Tuning a two-helix minibinder against a schistosome helical protein

The target was the BLOC-1-related complex subunit 6 C-terminal helix domain-containing protein from Schistosomatidae, possibly one domain of it: MCALQLGILEELEKSAEGIANNLDSLLRSLTSTLSQMSSLTLDCTTVFSDSVDYACETIGACIKSTYVLMAKCEELSKSMSQLEPLKKEIEGLKRTLSKFEEALSTPLK

The starting design was an 81-residue minibinder: SMKEEAKRILRSVISIVKSSMKKLEEATEVSENFIEKHKDSDGGFMKKAIKSIRKLIAKFTEFYNDFKDILERLKKALKLM

The two are predicted to dock like this:
Amino acid sequence: MCALQLGILEELEKSAEGIANNLDSLLRSLTSTLSQMSSLTLDCTTVFSDSVDYACETIGACIKSTYVLMAKCEELSKSMSQLEPLKKEIEGLKRTLSKFEEALSTPLK
Amino acid sequence: SMKEEAKRILRSVISIVKSSMKKLEEATEVSENFIEKHKDSDGGFMKKAIKSIRKLIAKFTEFYNDFKDILERLKKALKLM
């Protein structure tokens, strides 16, 4: 085992740690967004009731909830666009692993 | 020795990859449960969201398979050492 192989392994480890950290941050954001979207949708389904005044307030709340849901859909779309940089990082990890595999199959003693 | 230090680093990367795969599984489950809960929604925005979430699950599966390949290659490399 030579210093070159160890240096490649250290690069591999740092890359994996970076990918893991970025993935964790993205998945936490996604989970929060989905939870909020579920809460908003349930609020709208329970509101048809007996009076015109109540119906008007209910329609107003549904319109407001619709605008918030639209904002959360935009947030979801932004999260999806962040998957491309993560894919590139994973491809980089694959390249580093390939360098190590090549070094391992070439005896240097 | 350098060989034992290299093995420790390989085991560390294996652990990181396994943890990332588990997080992807959990996120996929959360996403699938969201779809199941809301699949009968009449809302146009919710239907669009579900369509986007299906694409997201496909990406999670792609990443999971990438990590699975990487994990098997790491395990093989560790055995060769």

The site ran along the target's helices, where hydrophobic residues such as Leu23, Leu27, Leu34, Leu83, Ile90 and Leu97 lay among charged ones such as Asp24, Lys87 and Lys94. All structures and binding outcomes here were computed, and none was measured. Each step mutated the binder's best version so far, the baseline, and was compared with it.

Step 1 changed phenylalanine 34 to isoleucine and alanine 77 to phenylalanine, and predicted affinity fell sharply. Phe34, in the binder's first helix, had rested against target Leu34, Met37 and Ser38, while Ala77, in the second, had grazed target Phe100 and Leu104. The mutant complex could not be modelled reliably, so lost packing and new crowding were only possible explanations.

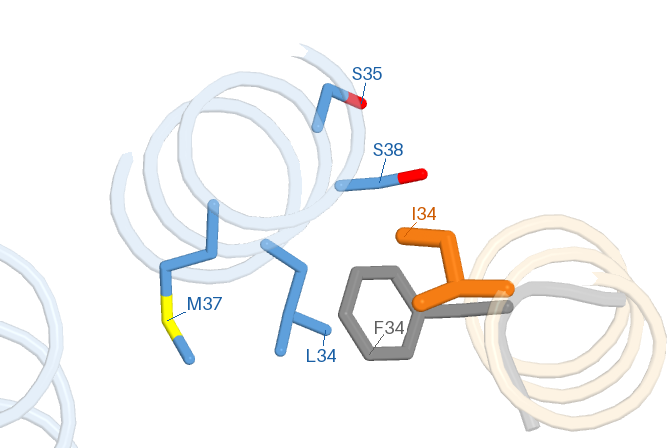
Binder phenylalanine 34 (gray) to isoleucine (orange), with target Leu34, Met37 and Ser38 in blue. Here and below, any dashes link polar atoms that lie close in one sampled model; the text counts only contacts that most of the models share.

Step 2 paired alanine 6 to isoleucine with phenylalanine 34 to tryptophan, and was predicted to bind far more weakly. Binder Ala6 had lain against target Met1. Both mutations added bulk where the chains already met, which may have prevented a close fit, but no dependable structure emerged to show it.

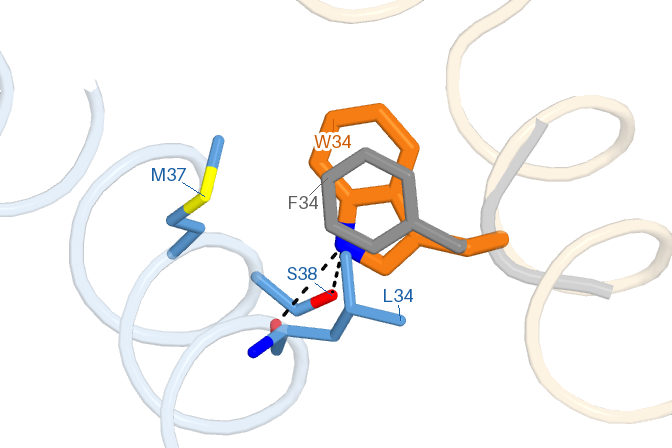
Phenylalanine 34 to tryptophan, beside target Leu34, Met37 and Ser38.

In step 3, phenylalanine 63 to tryptophan and leucine 74 to isoleucine greatly lowered predicted affinity. On the binder's second helix, Phe63 had nestled among target Leu83, Leu86, Lys87 and Ile90, and Leu74 had met target Leu97. The variant's placement was uncertain; either the larger ring or the altered branching might have fitted poorly.

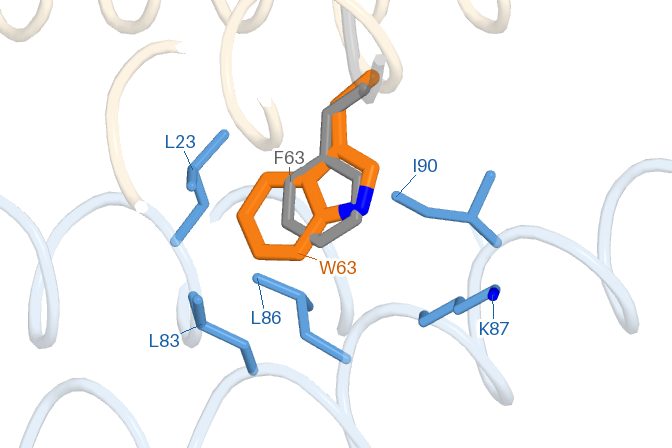
Phenylalanine 63 to tryptophan, among target Leu83, Leu86, Lys87 and Ile90.

Step 4 changed lysine 23 to alanine, and predicted affinity rose. The first-helix lysine had formed a salt bridge with target Asp24, whereas alanine only brushed target Asp24 and Leu27. The contacts did not explain the gain, though alanine suits helices and exposed salt bridges often contribute little. This variant became the baseline.

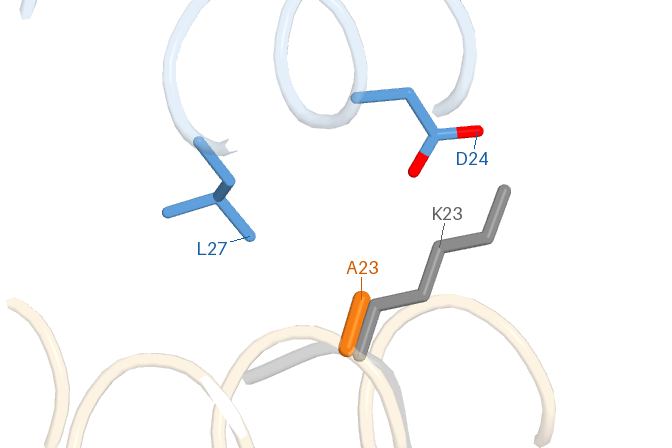
Lysine 23 to alanine, near target Asp24 and Leu27.

Step 5 combined isoleucine 16 to tyrosine with aspartate 66 to glutamine, and predicted affinity fell steeply. Binder Ile16 had touched target Ala16 and Glu17. Binder Asp66, although near the like charge of target Glu91, had formed salt bridges with target Lys87 and Lys94. Neutral glutamine cannot preserve those bridges, and tyrosine may have been too bulky, but no reliable complex was available to check.

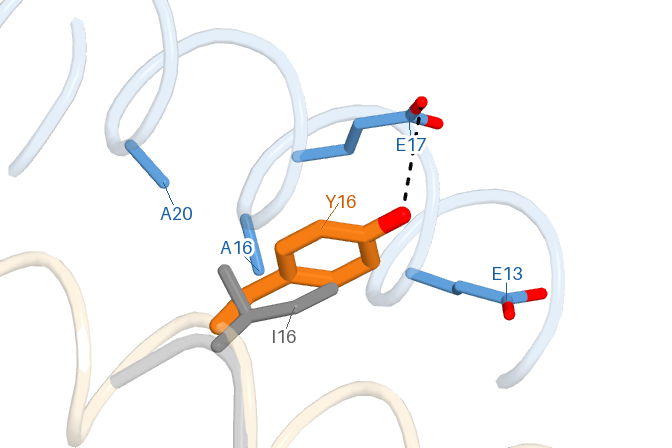
Isoleucine 16 to tyrosine, beside target Glu13, Ala16, Glu17 and Ala20.

With serine 31 to valine and methionine 81 to threonine, step 6 was predicted to bind much more weakly. Binder Ser31 had skimmed target Leu30 and Leu34, and the terminal Met81 had leaned on target Leu104. The new contacts were unresolved; valine might have crowded the interface, or threonine fallen short.

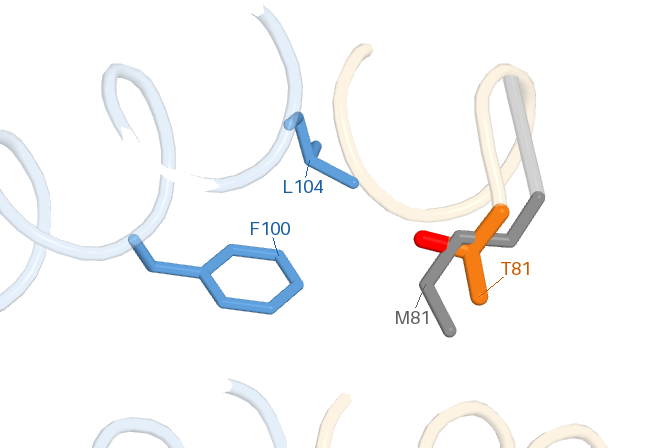
Methionine 81 to threonine, near target Phe100 and Leu104.

Step 7 changed phenylalanine 45 to isoleucine and isoleucine 53 to threonine, and was predicted to bind more tightly. In the binder's second helix, Ile45 kept contact with target Leu69 and Met70 but not Thr66, and Thr53 met target Leu34 and Leu76 more lightly than isoleucine had. Binder Leu24 and Val30 gained packing against target Leu27 and Thr31, respectively, while some packing elsewhere was lost. The smaller side chains may have let the helices settle differently. Both mutations entered the baseline, their contributions unseparated.

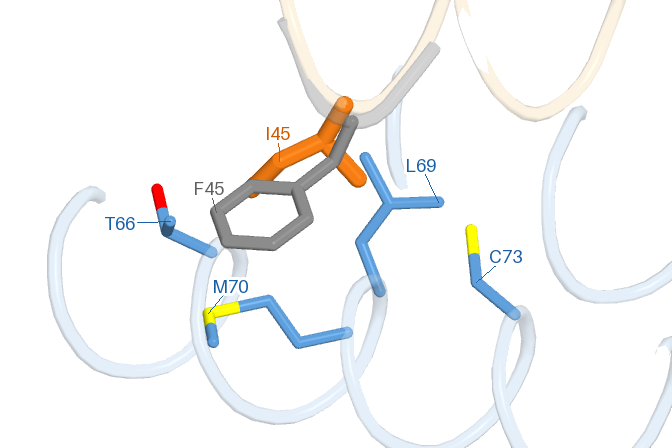
Phenylalanine 45 to isoleucine, beside target Thr66, Leu69 and Met70.

Step 8 returned alanine 23 to lysine, leaving predicted affinity essentially unchanged. The salt bridge to target Asp24 reappeared, apparently with little net benefit. The baseline kept alanine.

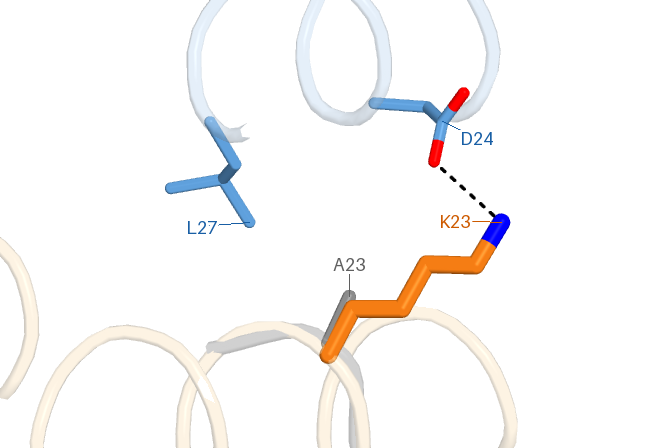
Alanine 23 to lysine, near target Asp24 and Leu27.

In step 9, phenylalanine 34 to isoleucine and leucine 56 to lysine brought a large fall in predicted affinity. Binder Leu56 had contacted target Leu30 and Met80, oily neighbours that would poorly accommodate a charge. The binder also lost its ring against target Leu34 and Met37. No trustworthy complex emerged, and neither mutation could be singled out.

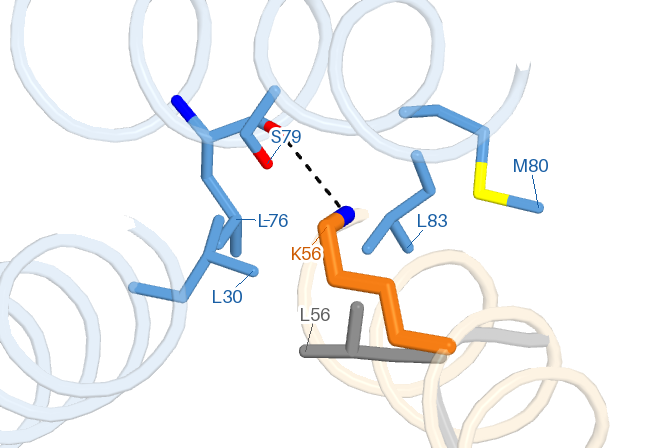
Leucine 56 to lysine, among target Leu30, Met80 and Leu83.

Step 10 changed lysine 3 to leucine and leucine 56 to threonine, and predicted affinity fell heavily. Binder position 3 went from grazing target Met1 to having no consistent partner. Binder Thr56 still reached target Leu30 but no longer Met80, and binder Arg73 lost packing against target Glu101. Reduced hydrophobic coverage at position 56 was a plausible cause, though it was not tested alone.

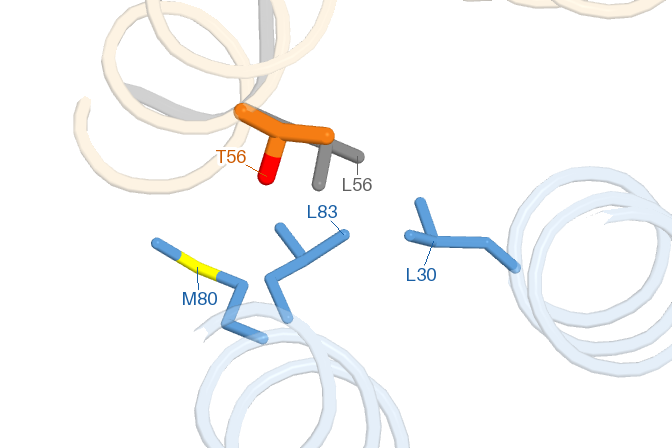
Leucine 56 to threonine, beside target Leu30, Met80 and Leu83.

Step 11, alanine 27 to glycine with lysine 59 to methionine, was predicted to bind more weakly. Methionine preserved the lysine's contact with target Leu83, but glycine scarcely reached target Leu27. Despite added packing elsewhere, binder Asp66 lost its bridge to target Lys87, and binder Leu24 and Phe67 lost packing too. Glycine may have loosened the first helix.

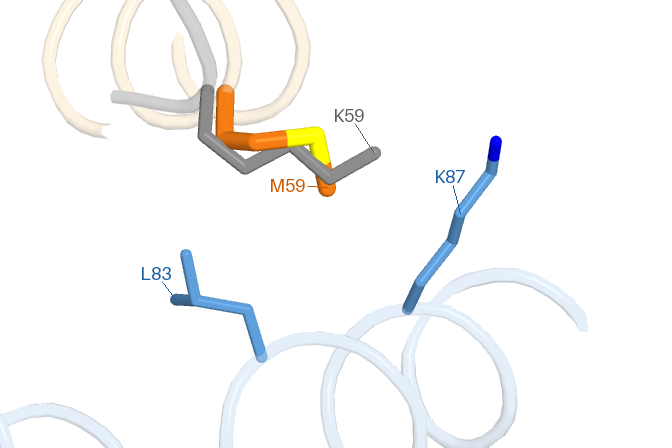
Lysine 59 to methionine, near target Leu83 and Lys87.

Step 12 combined alanine 23 to lysine with glycine 43 to asparagine, and predicted affinity rose. Lysine restored the bridge to target Asp24. In the binder's loop, where glycine had lacked a regular partner, Asn43 lightly touched target Leu42 and Leu69. Binder Thr53 gained packing against target Leu34, while binder Leu74 eased away from target Leu97. Because lysine alone had been neutral in step 8, the gain probably depended on asparagine, alone or together with lysine. Both were carried forward.

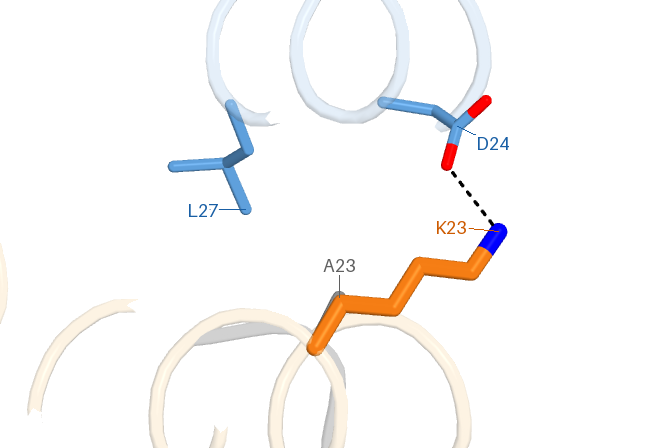
Alanine 23 to lysine, with target Asp24 and Leu27.

In step 13, lysine 23 to methionine and lysine 55 to tryptophan left predicted affinity about level. Methionine touched target Asp24 without a salt bridge, and tryptophan covered target Met80 and Leu83, where lysine had only skimmed Met80. The effects may have been small or may have cancelled, and neither mutation was kept.

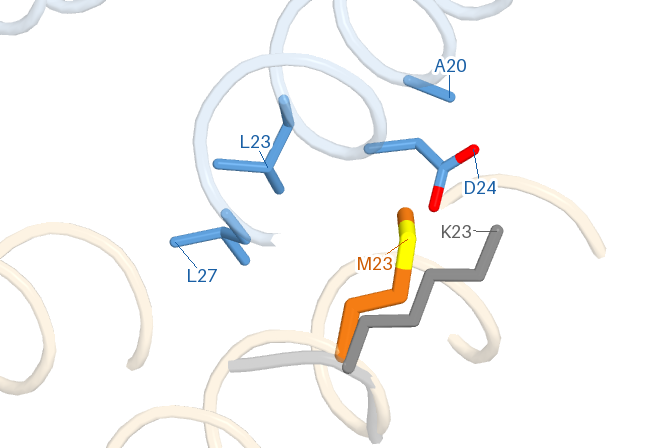
Lysine 23 to methionine, beside target Ala20, Leu23, Asp24 and Leu27.

Step 14 changed leucine 56 to asparagine and phenylalanine 63 to alanine, and was predicted to bind far more weakly. Binder Asn56 lost target Leu30 and set a polar amide against target Met80 and Leu83. Of the ring's broad contacts, Ala63 retained only a faint touch on target Ile90. Both mutations removed hydrophobic surface from the middle of the interface, which probably outweighed the contacts gained elsewhere.

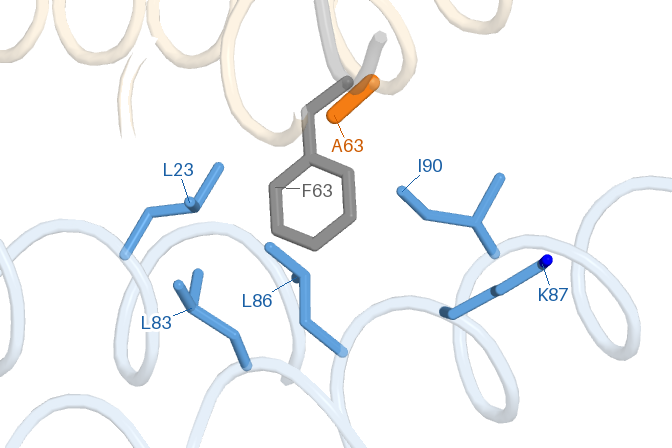
Phenylalanine 63 to alanine, among target Leu83, Leu86, Lys87 and Ile90.

Step 15 changed methionine 2 to isoleucine, and predicted affinity held steady. Methionine had reached target Cys2, Ala3 and Leu6, whereas isoleucine met only Leu6. Those extra contacts at the binder's tip seemed to matter little, and the baseline stayed as it was.

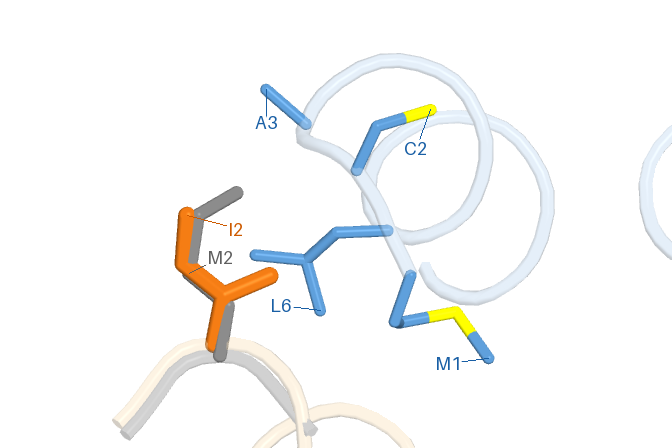
Methionine 2 to isoleucine, near target Cys2, Ala3 and Leu6.

Step 16 paired phenylalanine 63 to valine with leucine 74 to tryptophan, and predicted affinity fell sharply. Valine held target Ile90 but lost Leu83, Leu86 and Lys87. Tryptophan engaged target Leu12 and Leu97 more fully than leucine had. That added contact either failed to offset the missing ring or may have brought strain of its own.

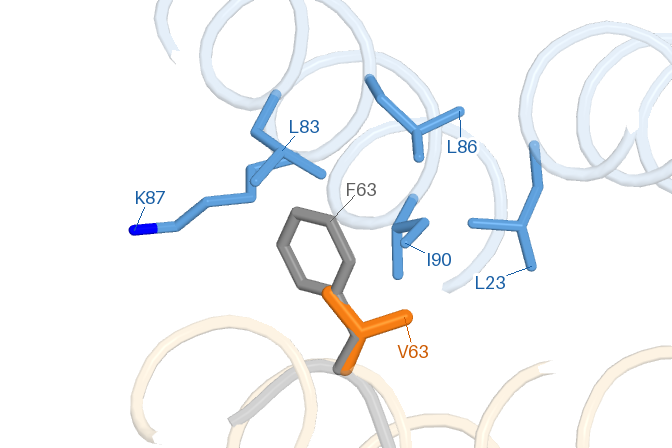
Phenylalanine 63 to valine, among target Leu83, Leu86, Lys87 and Ile90.

With isoleucine 70 to tyrosine and methionine 81 to glutamate, step 17 was predicted to bind much more weakly. Binder Ile70 had fitted against target Lys94 and Leu97, and binder Met81 against target Met1 and Leu104. The variant could not be placed with confidence. A bulky ring at the first site or a charge at the second could have disrupted packing.

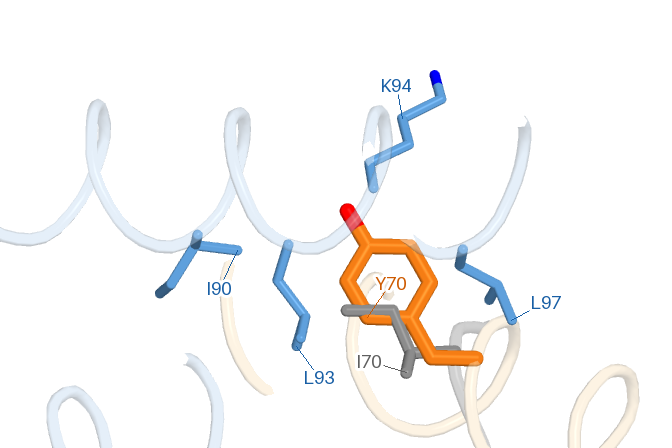
Isoleucine 70 to tyrosine, beside target Ile90, Leu93, Lys94 and Leu97.

Step 18, isoleucine 50 to arginine, made no appreciable difference to predicted affinity. Neither side chain consistently reached the target, which probably explained why so different a residue was tolerated. The baseline retained isoleucine.

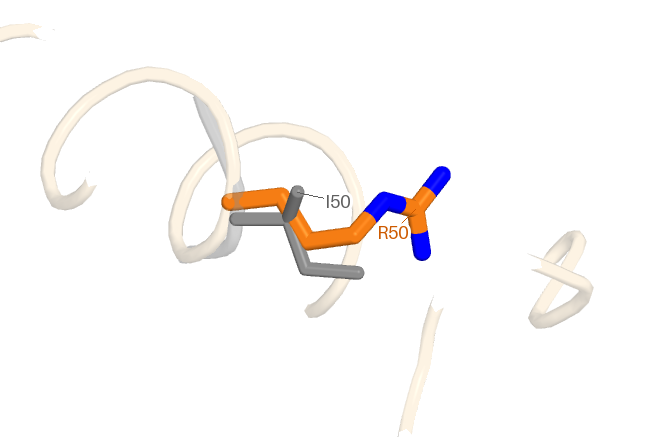
Isoleucine 50 to arginine, with no target residue close enough to draw.

Step 19 changed alanine 49 to arginine, and predicted affinity fell steeply. Alanine had sat lightly against target Met37, Cys73 and Leu76. Arginine pressed on the same residues, while binder Thr53 lost its packing against target Leu34. A long, charged side chain probably suited this hydrophobic space poorly, despite making more contact.

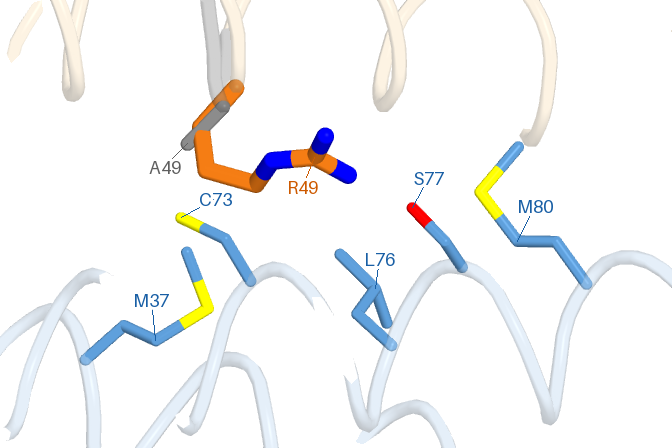
Alanine 49 to arginine, among target Met37, Cys73 and Leu76.

The best design overall came from step 12 and was predicted to bind far more tightly than the start. It carried glycine 43 to asparagine, phenylalanine 45 to isoleucine and isoleucine 53 to threonine, with position 23 back at its original lysine.

Its sequence was: SMKEEAKRILRSVISIVKSSMKKLEEATEVSENFIEKHKDSDNGIMKKAIKSTRKLIAKFTEFYNDFKDILERLKKALKLM

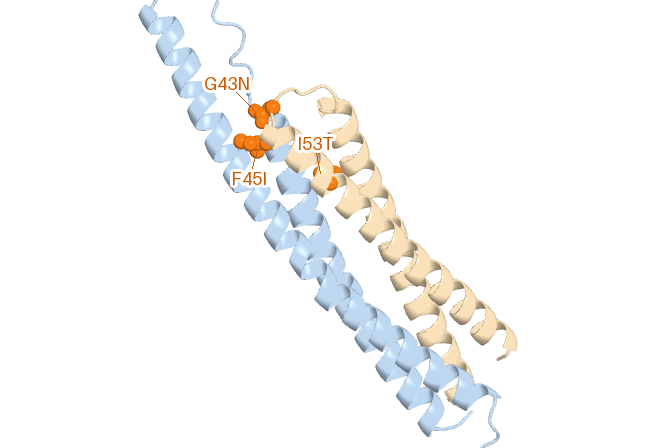
The final complex, with the target pale blue, the binder pale orange and side chains that differ from the start as orange spheres.

Against this target, the predictions favored a long hydrophobic face across both binder helices. Ile16, Leu24 and Phe34 lined the first, and Leu56, Phe60, Phe63, Phe67 and Ile70 the second. Every variant that replaced Phe34, Leu56 or Phe63 had much lower predicted affinity, which argued for keeping those side chains, although each variant carried a second mutation. Complementary charges flanked this face, with binder Glu62 and Asp66 facing target lysines and binder Arg73 facing target Glu101.

Around the binder's turn, the predictions favored Asn43, the smaller pair Ile45 and Thr53, and alanine over arginine at position 49. Binder positions 2, 23 and 50 were more forgiving. The computed results weighed against adding large rings where the fit was already close, putting glycine in a contacting helix, and placing charged or polar groups against the hydrophobic patches that met binder positions 49 and 56.